# Fitting a minibinder to Ras guanine nucleotide exchange factor F

At the end of a helix in the N-terminal Ras-GEF domain of Ras guanine nucleotide exchange factor F, from Dictyostelium discoideum, sits a phenylalanine. Its ring offers a greasy surface to a 73-residue minibinder, whose sheet lies across the helix and pairs with a neighbouring target strand.

Target sequence: NKVQIKAATFNKLIHYLAPKEKAFDPNFLKVFLYTHSSFTTSEKLLKKLIQRYQVPNSNANEPKYKSEVVEPVRQRVVDVLKYWVDKCPWDFNAGPTSSVLVATLNNFIDGSLTRDGNSNIKKLRELKKKLQ

Starting binder: ETVSEWGRAPVVKNPDNALIALYKFERDGRTYAIRDIRYVDDDGRRRLAELTLEERDGRRPLARVVTRPADDQ

The two are predicted to dock like this:
């Protein structure tokens, strides 16, 4: 018997991967990452995660919005990326697009480390080290 | 039906609008991940693609893909 974890459109699933809420579902994350290449490319997935990290900025500077939405979402995206590199290394080490994927992720990490006094500096440095 | 180290998905031209259902199950001590995609093919027919993945330590999961008409027959 199979147990349903999530059912949604692709764009909605991206929001569930890095939610503003505390509910981080490791079963969903694992199953999504293992299966993503059957309905999308890793490059598109990475671009969607980077886009999610940027969080719509209409209220981005408001202190409560920043602390309750922007920062939690950014932390979740970084955690997803770390999990992806750690548990699904085949996407980054082997395959026809792995070099482009690594370059895109490195550019994201480097830009994030230099640009915004980032609260995720330790996590981003750890992610860059795993990528090497 | 095919089984590969990199599961060839059924060709789903626009998955952004497809309904994707993700499942997990265990059998004989093994963990499987399942993905169902409900989509519309090039001929306008509703279809279901089921992908089953078996975990392998440190390696890309093995995949099996089956497609069939969706259940609104």
């Amino acid at each position: 018997n199979k147990v349903q974890i999530k059912a949604a459109t692709f764009n909605k699933l991206i929001h569930y991967l890095a939610p503003k809420e505390k509910a981080f579902d490791p079963n969903f994350l694992k199953v999504f990452l293992y299966t993503h290449s059957s309905f999308t490319t890793s490059e598109k997935l990475l671009k969607k995660l980077i886009q999610r990290y940027q969080v719509p900025n209409s209220n981005a500077n408001e202190p409560k919005y920043k602390s309750e939405v922007v920062e939690p979402v950014r932390q979740r995206v970084v955690d997803v990326l770390k999990y992806w590199v750690d548990k699904c290394p085949w996407d980054f080490n082997a395959g026809p697009t792995s070099s482009v994927l690594v370059a895109t992720l490195n550019n994201f990490i480097d830009g994030s480390l230099t640009r915004d006094g980032n609260s995720n500096i330790k996590k981003l440095r750890e992610l860059k080290k795993k990528l090497q | 039906e095919t089984v590969s180290e990199w599961g060839r998905a059924p060709v789903v031209k626009n998955p952004d609008n497809a309904l994707i259902a993700l499942y997990k199950f265990e059998r004989d001590g093994r963990t499987y991940a399942i993905r169902d995609i409900r989509y519309v093919d090039d001929d306008g027919r509703r279809r279901l693609a089921e992908l089953t993945l078996e975990e392998r330590d440190g390696r890309r999961p093995l995949a099996r893909v089956v497609t069939r008409p969706a259940d609104d027959q």

All structures and outcomes here are computed rather than measured, with each swap judged by how a structure prediction model rates the interface.

That phenylalanine is the target's Phe39. The binder's second strand runs alongside target residues 3 to 8, its third and fourth strands cover the helix, and a loop reaches out to the target's Trp90. Each mutant makes its swaps in the binder, working from the best design so far.

## The outer loop and the rim of the site

The first mutant puts leucine in place of Arg60, and it underperforms the start in silico. The arginine lies against the target's Trp90 and forms a salt bridge with its Asp91. Leucine cannot pair charges, which may be the cost, but the model cannot place this mutant reliably.

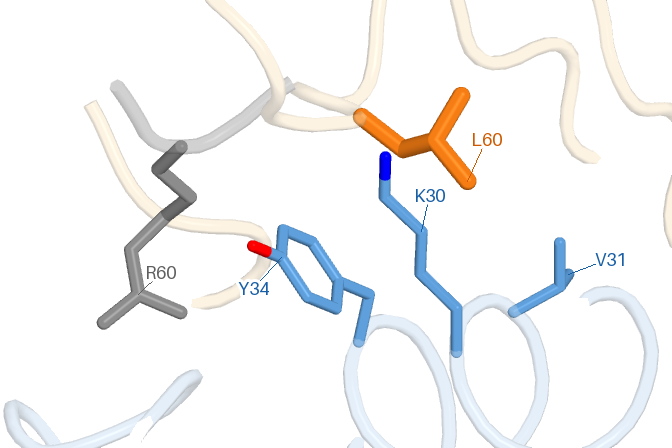
Leucine (orange) in place of Arg60 (gray), with the old binder laid onto the new pose and target Lys30, Val31 and Tyr34 in blue. Only one of the repeated predictions is pictured each time, with dashes for its possible hydrogen bonds; some don't hold up in repeat predictions, and the text doesn't count them.

Serine in place of Tyr23, phenylalanine in place of Leu53 and proline in place of Arg60 together leave predicted affinity about level, so the start stays. Ser23 touches only the target's Lys2, and Phe53 only its Thr35. Pro60 loses the salt bridge but still meets the target's Trp90, as the binder's Trp6 now does. Gains and losses may cancel.

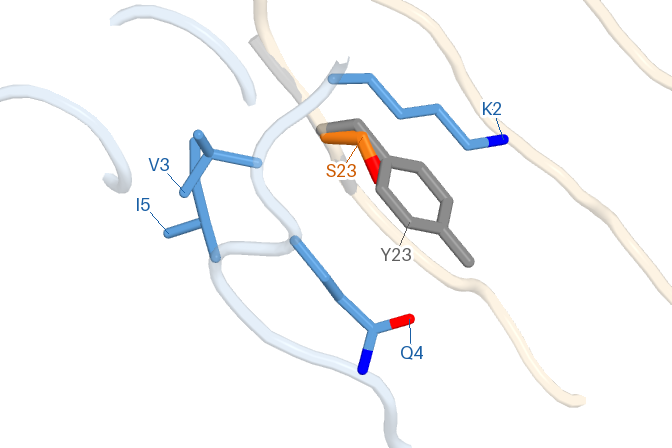
Serine in place of Tyr23, beside target Lys2, Val3, Gln4 and Ile5.

With glutamate in place of Ser4, leucine in place of Pro15 and proline in place of Arg60, the binder probably underperforms in silico. Ser4 has no lasting partner, while Pro15 rests on the target's Phe39. Disturbing both contact loops could be costly, though the new pose is too uncertain to tell.

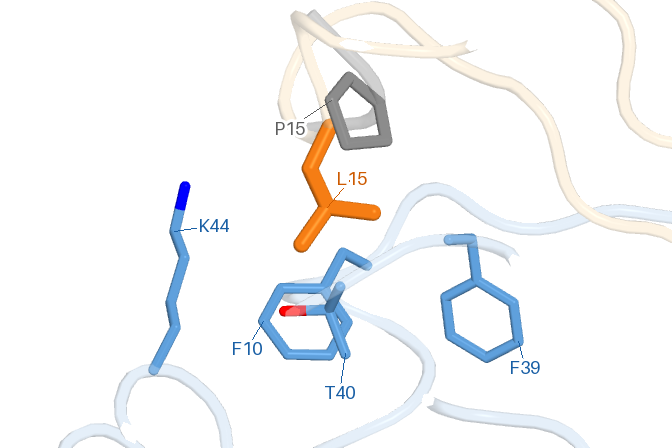
Leucine in place of Pro15, near target Phe10, Phe39, Thr40 and Lys44.

Pairing phenylalanine in place of Pro15 with leucine in place of Arg60 is expected to reduce affinity. An aromatic ring could in principle stack on the target's Phe39, but no dependable complex emerges. Leu60 already fares poorly alone, so the ring's own effect is unknown.

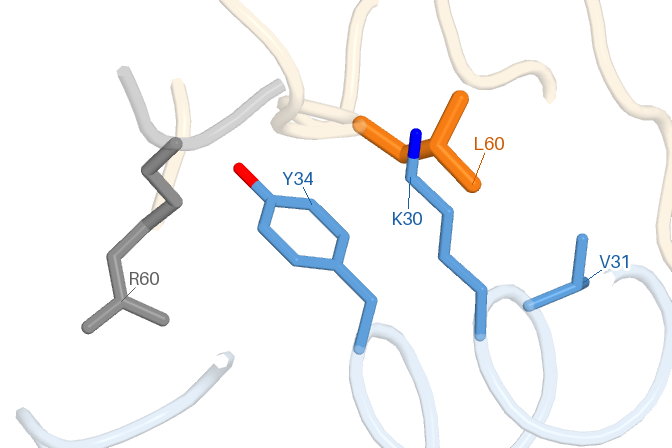
Leucine in place of Arg60, with the old binder overlaid on the new pose near target Lys30, Val31 and Tyr34.

Next come valine in place of Phe25 and glutamine in place of Arg56, a mutant that underperforms in silico. Phe25 leans on the target's Lys2, and Arg56 makes no consistent contact. Without a trustworthy new pose, the contacts cannot explain the drop.

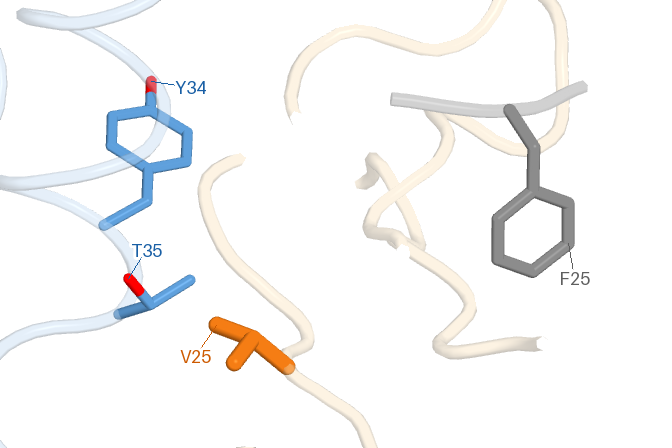
Valine in place of Phe25, with the old binder superposed on the new pose near target Tyr34 and Thr35.

On its own, isoleucine in place of Arg60 probably underperforms in silico, and its placement is uncertain. Like leucine, it offers no charge to the target's Asp91. The salt bridge seems useful, although the earlier tie with Pro60 suggests that some combinations can manage without it.

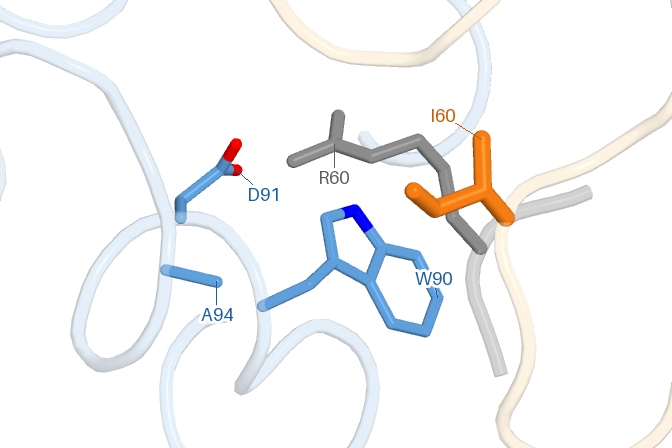
Isoleucine in place of Arg60, by target Trp90, Asp91 and Ala94.

## The paired strands and their neighbours

Alanine in place of Pro15, with glutamate in place of Lys24, is expected to reduce affinity. Lys24 pairs its backbone with the target's Val3, touches its Ile5 and hydrogen bonds to its Asn27. The mutant reverses that charge and may loosen the loop over the target's Phe39, but it has no clear pose and neither swap can be singled out.

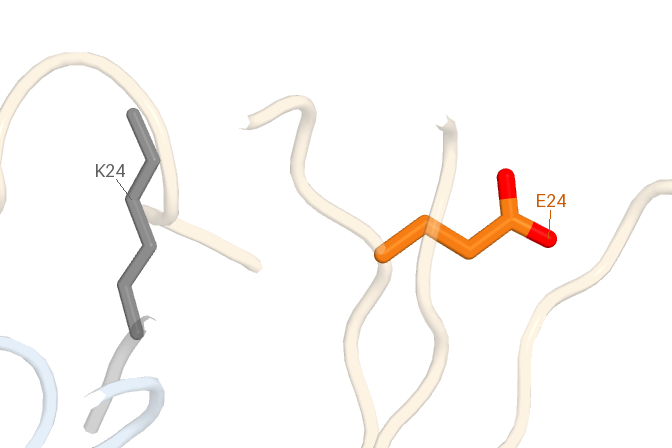
Glutamate in place of Lys24, with the old binder laid onto the new pose and no target residue close enough to draw.

A mutant with leucine in place of Ala9, leucine in place of Ala33 and proline in place of Arg60 roughly matches the start in silico and is not kept. The alanines touch the target's Ser38 and Val31, respectively. Whether the larger leucines fit there stays open, since the docking is unreliable.

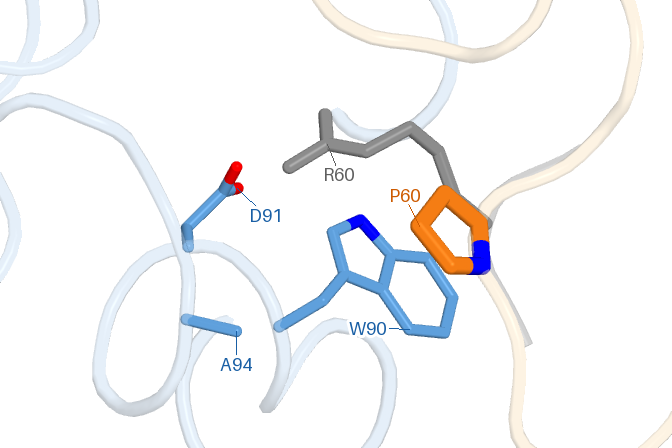
Proline in place of Arg60, by target Trp90, Asp91 and Ala94.

The single swap of leucine in place of Tyr23 underperforms in silico. The tyrosine spreads over the target's Lys2, Val3 and Gln4, hydrogen bonding to the last. A purely greasy side chain may suit this largely polar patch poorly, though there is no firm pose to check that against.

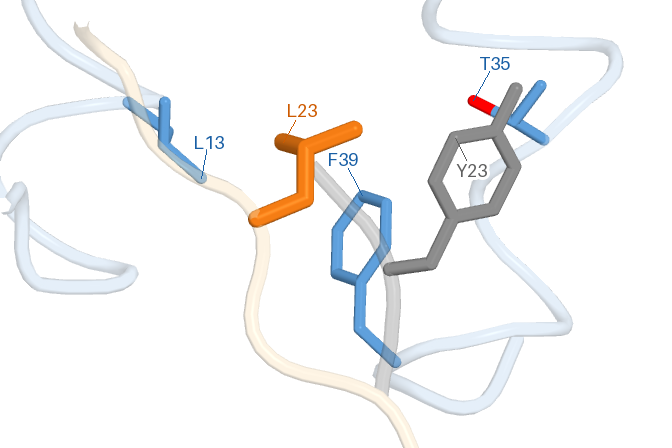
Leucine in place of Tyr23, with the old binder overlaid on the new pose near target Leu13, Thr35 and Phe39.

Combining isoleucine in place of Asp16, valine in place of Ile20 and phenylalanine in place of Glu55 is expected to reduce affinity. The swaps remove the acids that pair with the target's Lys44 and Lys30, and shorten the side chain nestled among its Phe10, Leu13 and Phe39. Any of these could matter, and the model settles on no clear arrangement.

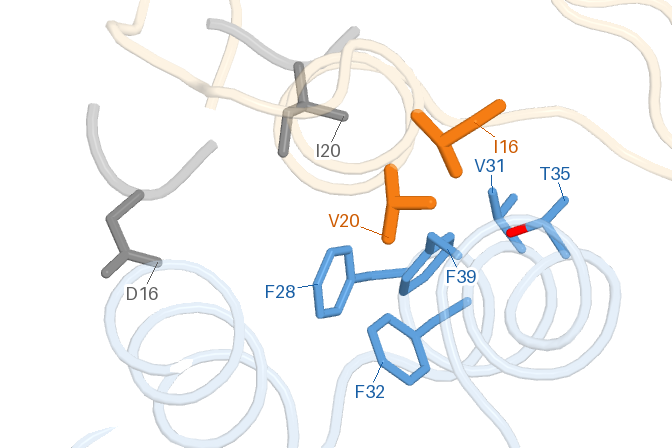
Valine in place of Ile20 and isoleucine in place of Asp16, with the old binder overlaid on the new pose near target Phe28, Val31, Phe32, Thr35 and Phe39.

Valine in place of Ala21 and arginine in place of Tyr23 make little difference to predicted affinity, so the start remains the best design so far. Val21 keeps the target's Ala7 and also reaches its Gln4. Arg23 loses the hydrogen bond to that glutamine and brings a positive charge near the target's Lys2, perhaps offsetting the extra packing.

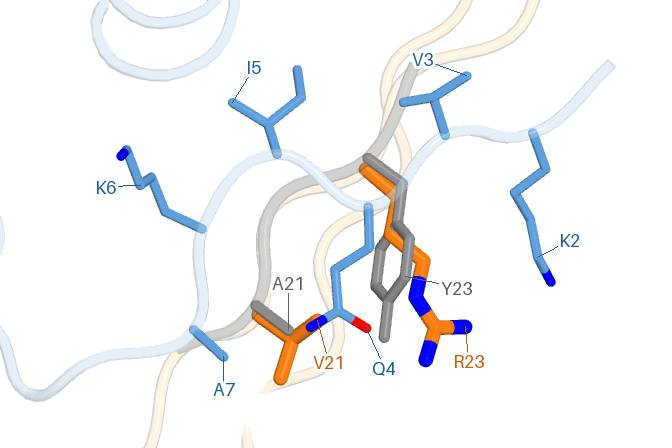
Arginine in place of Tyr23 and valine in place of Ala21, along the target from Lys2 to Ala7.

## Where the sheet covers the helix

With glycine in place of Ala18 and alanine in place of Arg35, the design underperforms in silico. Ala18 only grazes the target, whereas Arg35 lies across target residues Thr35, Ser38 and Phe39 and hydrogen bonds to the serine. Lost contact or a floppier loop could be responsible, and the uncertain pose does not separate them.

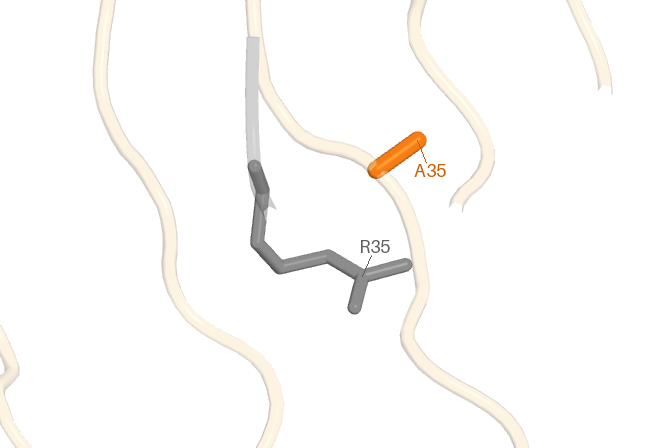
Alanine in place of Arg35, with the old binder laid onto the new pose and no target residue near enough to draw.

Phenylalanine in place of Leu53, this time alone, outperforms the start in silico and becomes the best design so far. Leucine touches the target's Tyr34 and Thr35, while the ring covers its Thr35 and Ser38. The binder's Pro10 now meets target Thr40 and Thr41, and binder Val11 forms a backbone hydrogen bond with target Ser38, although binder Asp16 loses its salt bridge. The broader side chain may seat the sheet better on the helix.

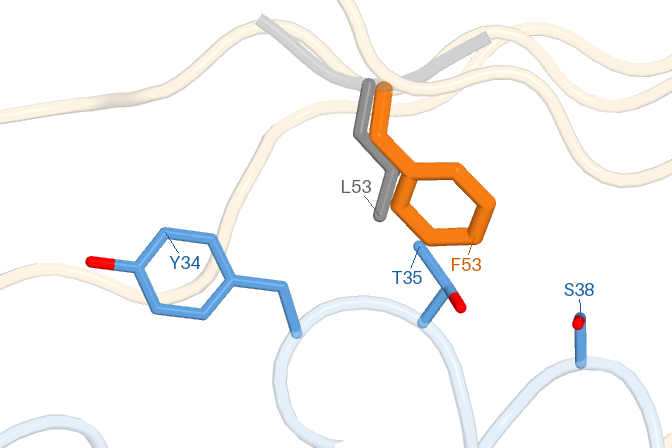
Phenylalanine in place of Leu53, against target Tyr34, Thr35 and Ser38.

With Phe53 carried forward, adding serine in place of Tyr23 and glutamate in place of Lys24 is expected to reduce affinity. Ser23 gives up the tyrosine's contacts with the target's Val3 and Gln4. Glu24 preserves the hydrogen bonds to target Val3 and Asn27 but finds no salt bridge, so there may be too little to repay the loss.

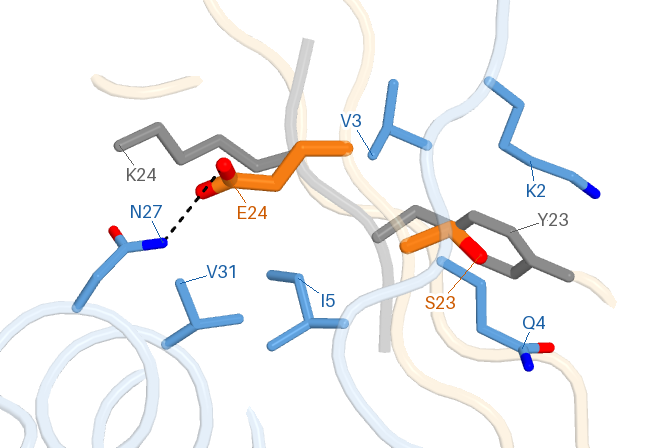
Glutamate in place of Lys24 and serine in place of Tyr23, with target Lys2 to Ile5, Asn27 and Val31.

A mutant carrying leucine in place of Trp6, glutamine in place of Ala21 and tryptophan in place of Tyr23 underperforms the Phe53 design in silico. Leu6 stays by the target's Ser37 and Ser38, and Gln21 by its Ala7. Trp23 covers the same residues as tyrosine but lacks the hydrogen bond to the target's Gln4, which is one possible contributor.

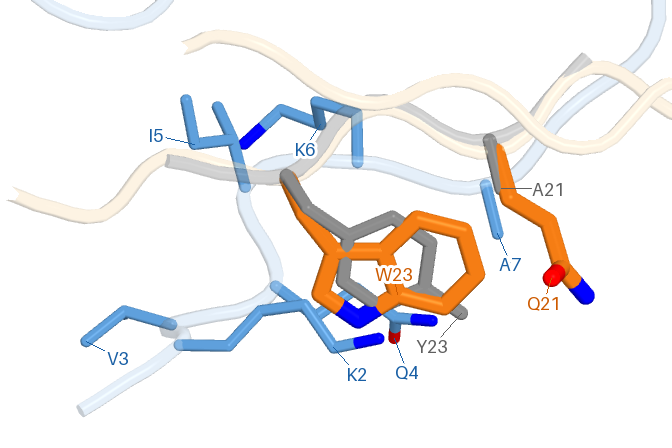
Tryptophan in place of Tyr23 and glutamine in place of Ala21, along the target from Lys2 to Ala7.

Serine in place of Tyr23 and glutamate in place of Lys24 return, joined by asparagine in place of Leu51. This mutant is expected to enhance affinity greatly, and all three swaps enter the best design so far. Glu24 now forms a salt bridge with the target's Lys30, and the binder's Phe53 also reaches target Tyr34.

Only Asn51 separates this mutant from the weaker-ranked Ser23 and Glu24 pair, so it makes the difference in this setting. It touches the target's Ser38 just as leucine does. A polar amide may be a better neighbour for that serine, but its contacts do not explain so large a gain.

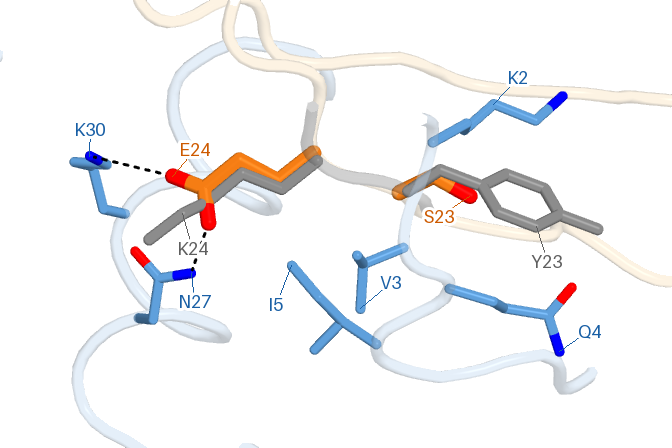
Glutamate in place of Lys24 and serine in place of Tyr23, with target Lys2 to Ile5, Asn27 and Lys30.

## The second and third strands

From that design, methionine in place of Leu22, valine in place of Ile34 and aspartate in place of Glu55 are expected to reduce affinity sharply. Met22 finds new hydrophobic neighbours, but loses leucine's contact with the target's Phe28 and the backbone hydrogen bond to its Lys6. Val34 lets go of the target's Lys2, while Asp55 keeps the salt bridge to target Lys30 but leaves its Tyr34. Poorer strand pairing is a plausible cause, though no swap is isolated.

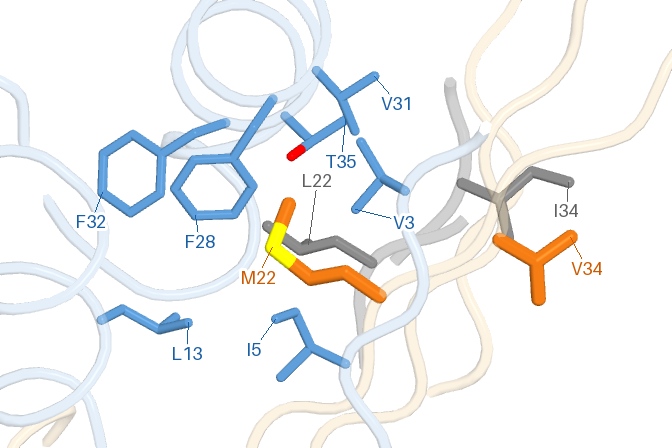
Methionine in place of Leu22 and valine in place of Ile34, among target Val3, Ile5, Leu13, Phe28, Val31, Phe32 and Thr35.

Valine in place of Phe25 together with alanine in place of Arg35 outperforms the best design so far in silico, and both swaps are kept. Val25 still touches the target's Asn1 and Lys2. Ala35 stays on target Thr35 and Phe39 but leaves its Ser38. The binder's Ile37 now meets target Ser38 and Phe39, and binder Asp16 regains its salt bridge with target Lys44.

Smaller side chains may let the sheet settle closer. Yet each swap also appears in a mutant that underperforms the start, so any benefit seems to depend on the surrounding sequence.

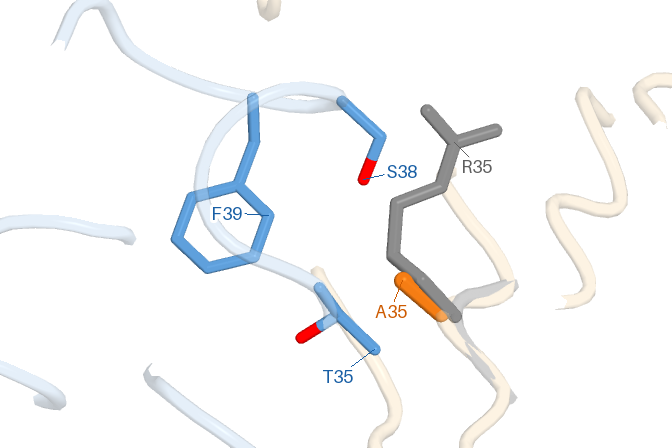
Alanine in place of Arg35, against target Thr35, Ser38 and Phe39.

## The whole interface

That last mutant is the best design overall. It differs from the start by Ser23, Glu24, Val25, Ala35, Asn51 and Phe53, far outperforms it in silico, and has a confidently predicted interface.

Final binder: ETVSEWGRAPVVKNPDNALIALSEVERDGRTYAIADIRYVDDDGRRRLAENTFEERDGRRPLARVVTRPADDQ

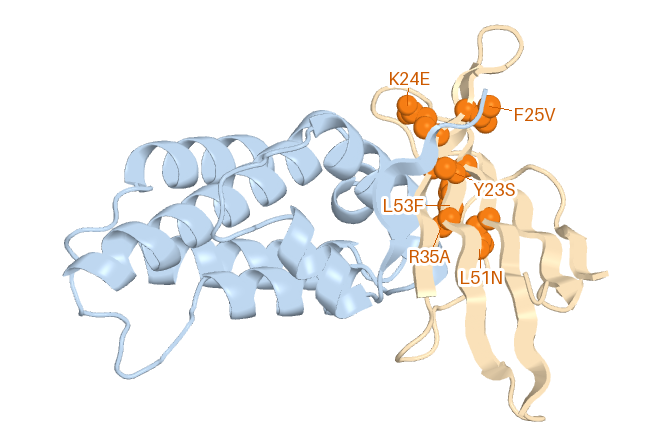
The final complex, with the target pale blue, the binder pale orange and the side chains that differ from the start as orange spheres.

The predictions favor a binder that pairs backbone to backbone with the target's strand through positions 20, 22 and 24. Hydrophobic side chains accompany that pairing: isoleucine at 20 against the target's Phe10, Leu13 and Phe39, and leucine at 22 against its Phe28 and Phe32. Over the helix, they favor an aromatic ring at binder position 53 and a polar asparagine at 51, the latter alongside Ser23 and Glu24. In that setting, compact residues at 25 and 35 do well together.

Around the rim, the favored design complements the target's charges. Binder Glu24 and Glu55 face target Lys30, binder Asp16 and Asp36 meet target Lys44 and Lys2, and binder Arg60 pairs with target Asp91 while resting on the adjacent tryptophan.

The predictions argue against leucine, and probably isoleucine, at binder position 60, against leucine at 23, and against combinations that alter Ile20 or Leu22 along with Glu55. They also favor judging swaps in context, since the same side chain can belong to a poorer design in one sequence and a better one in another.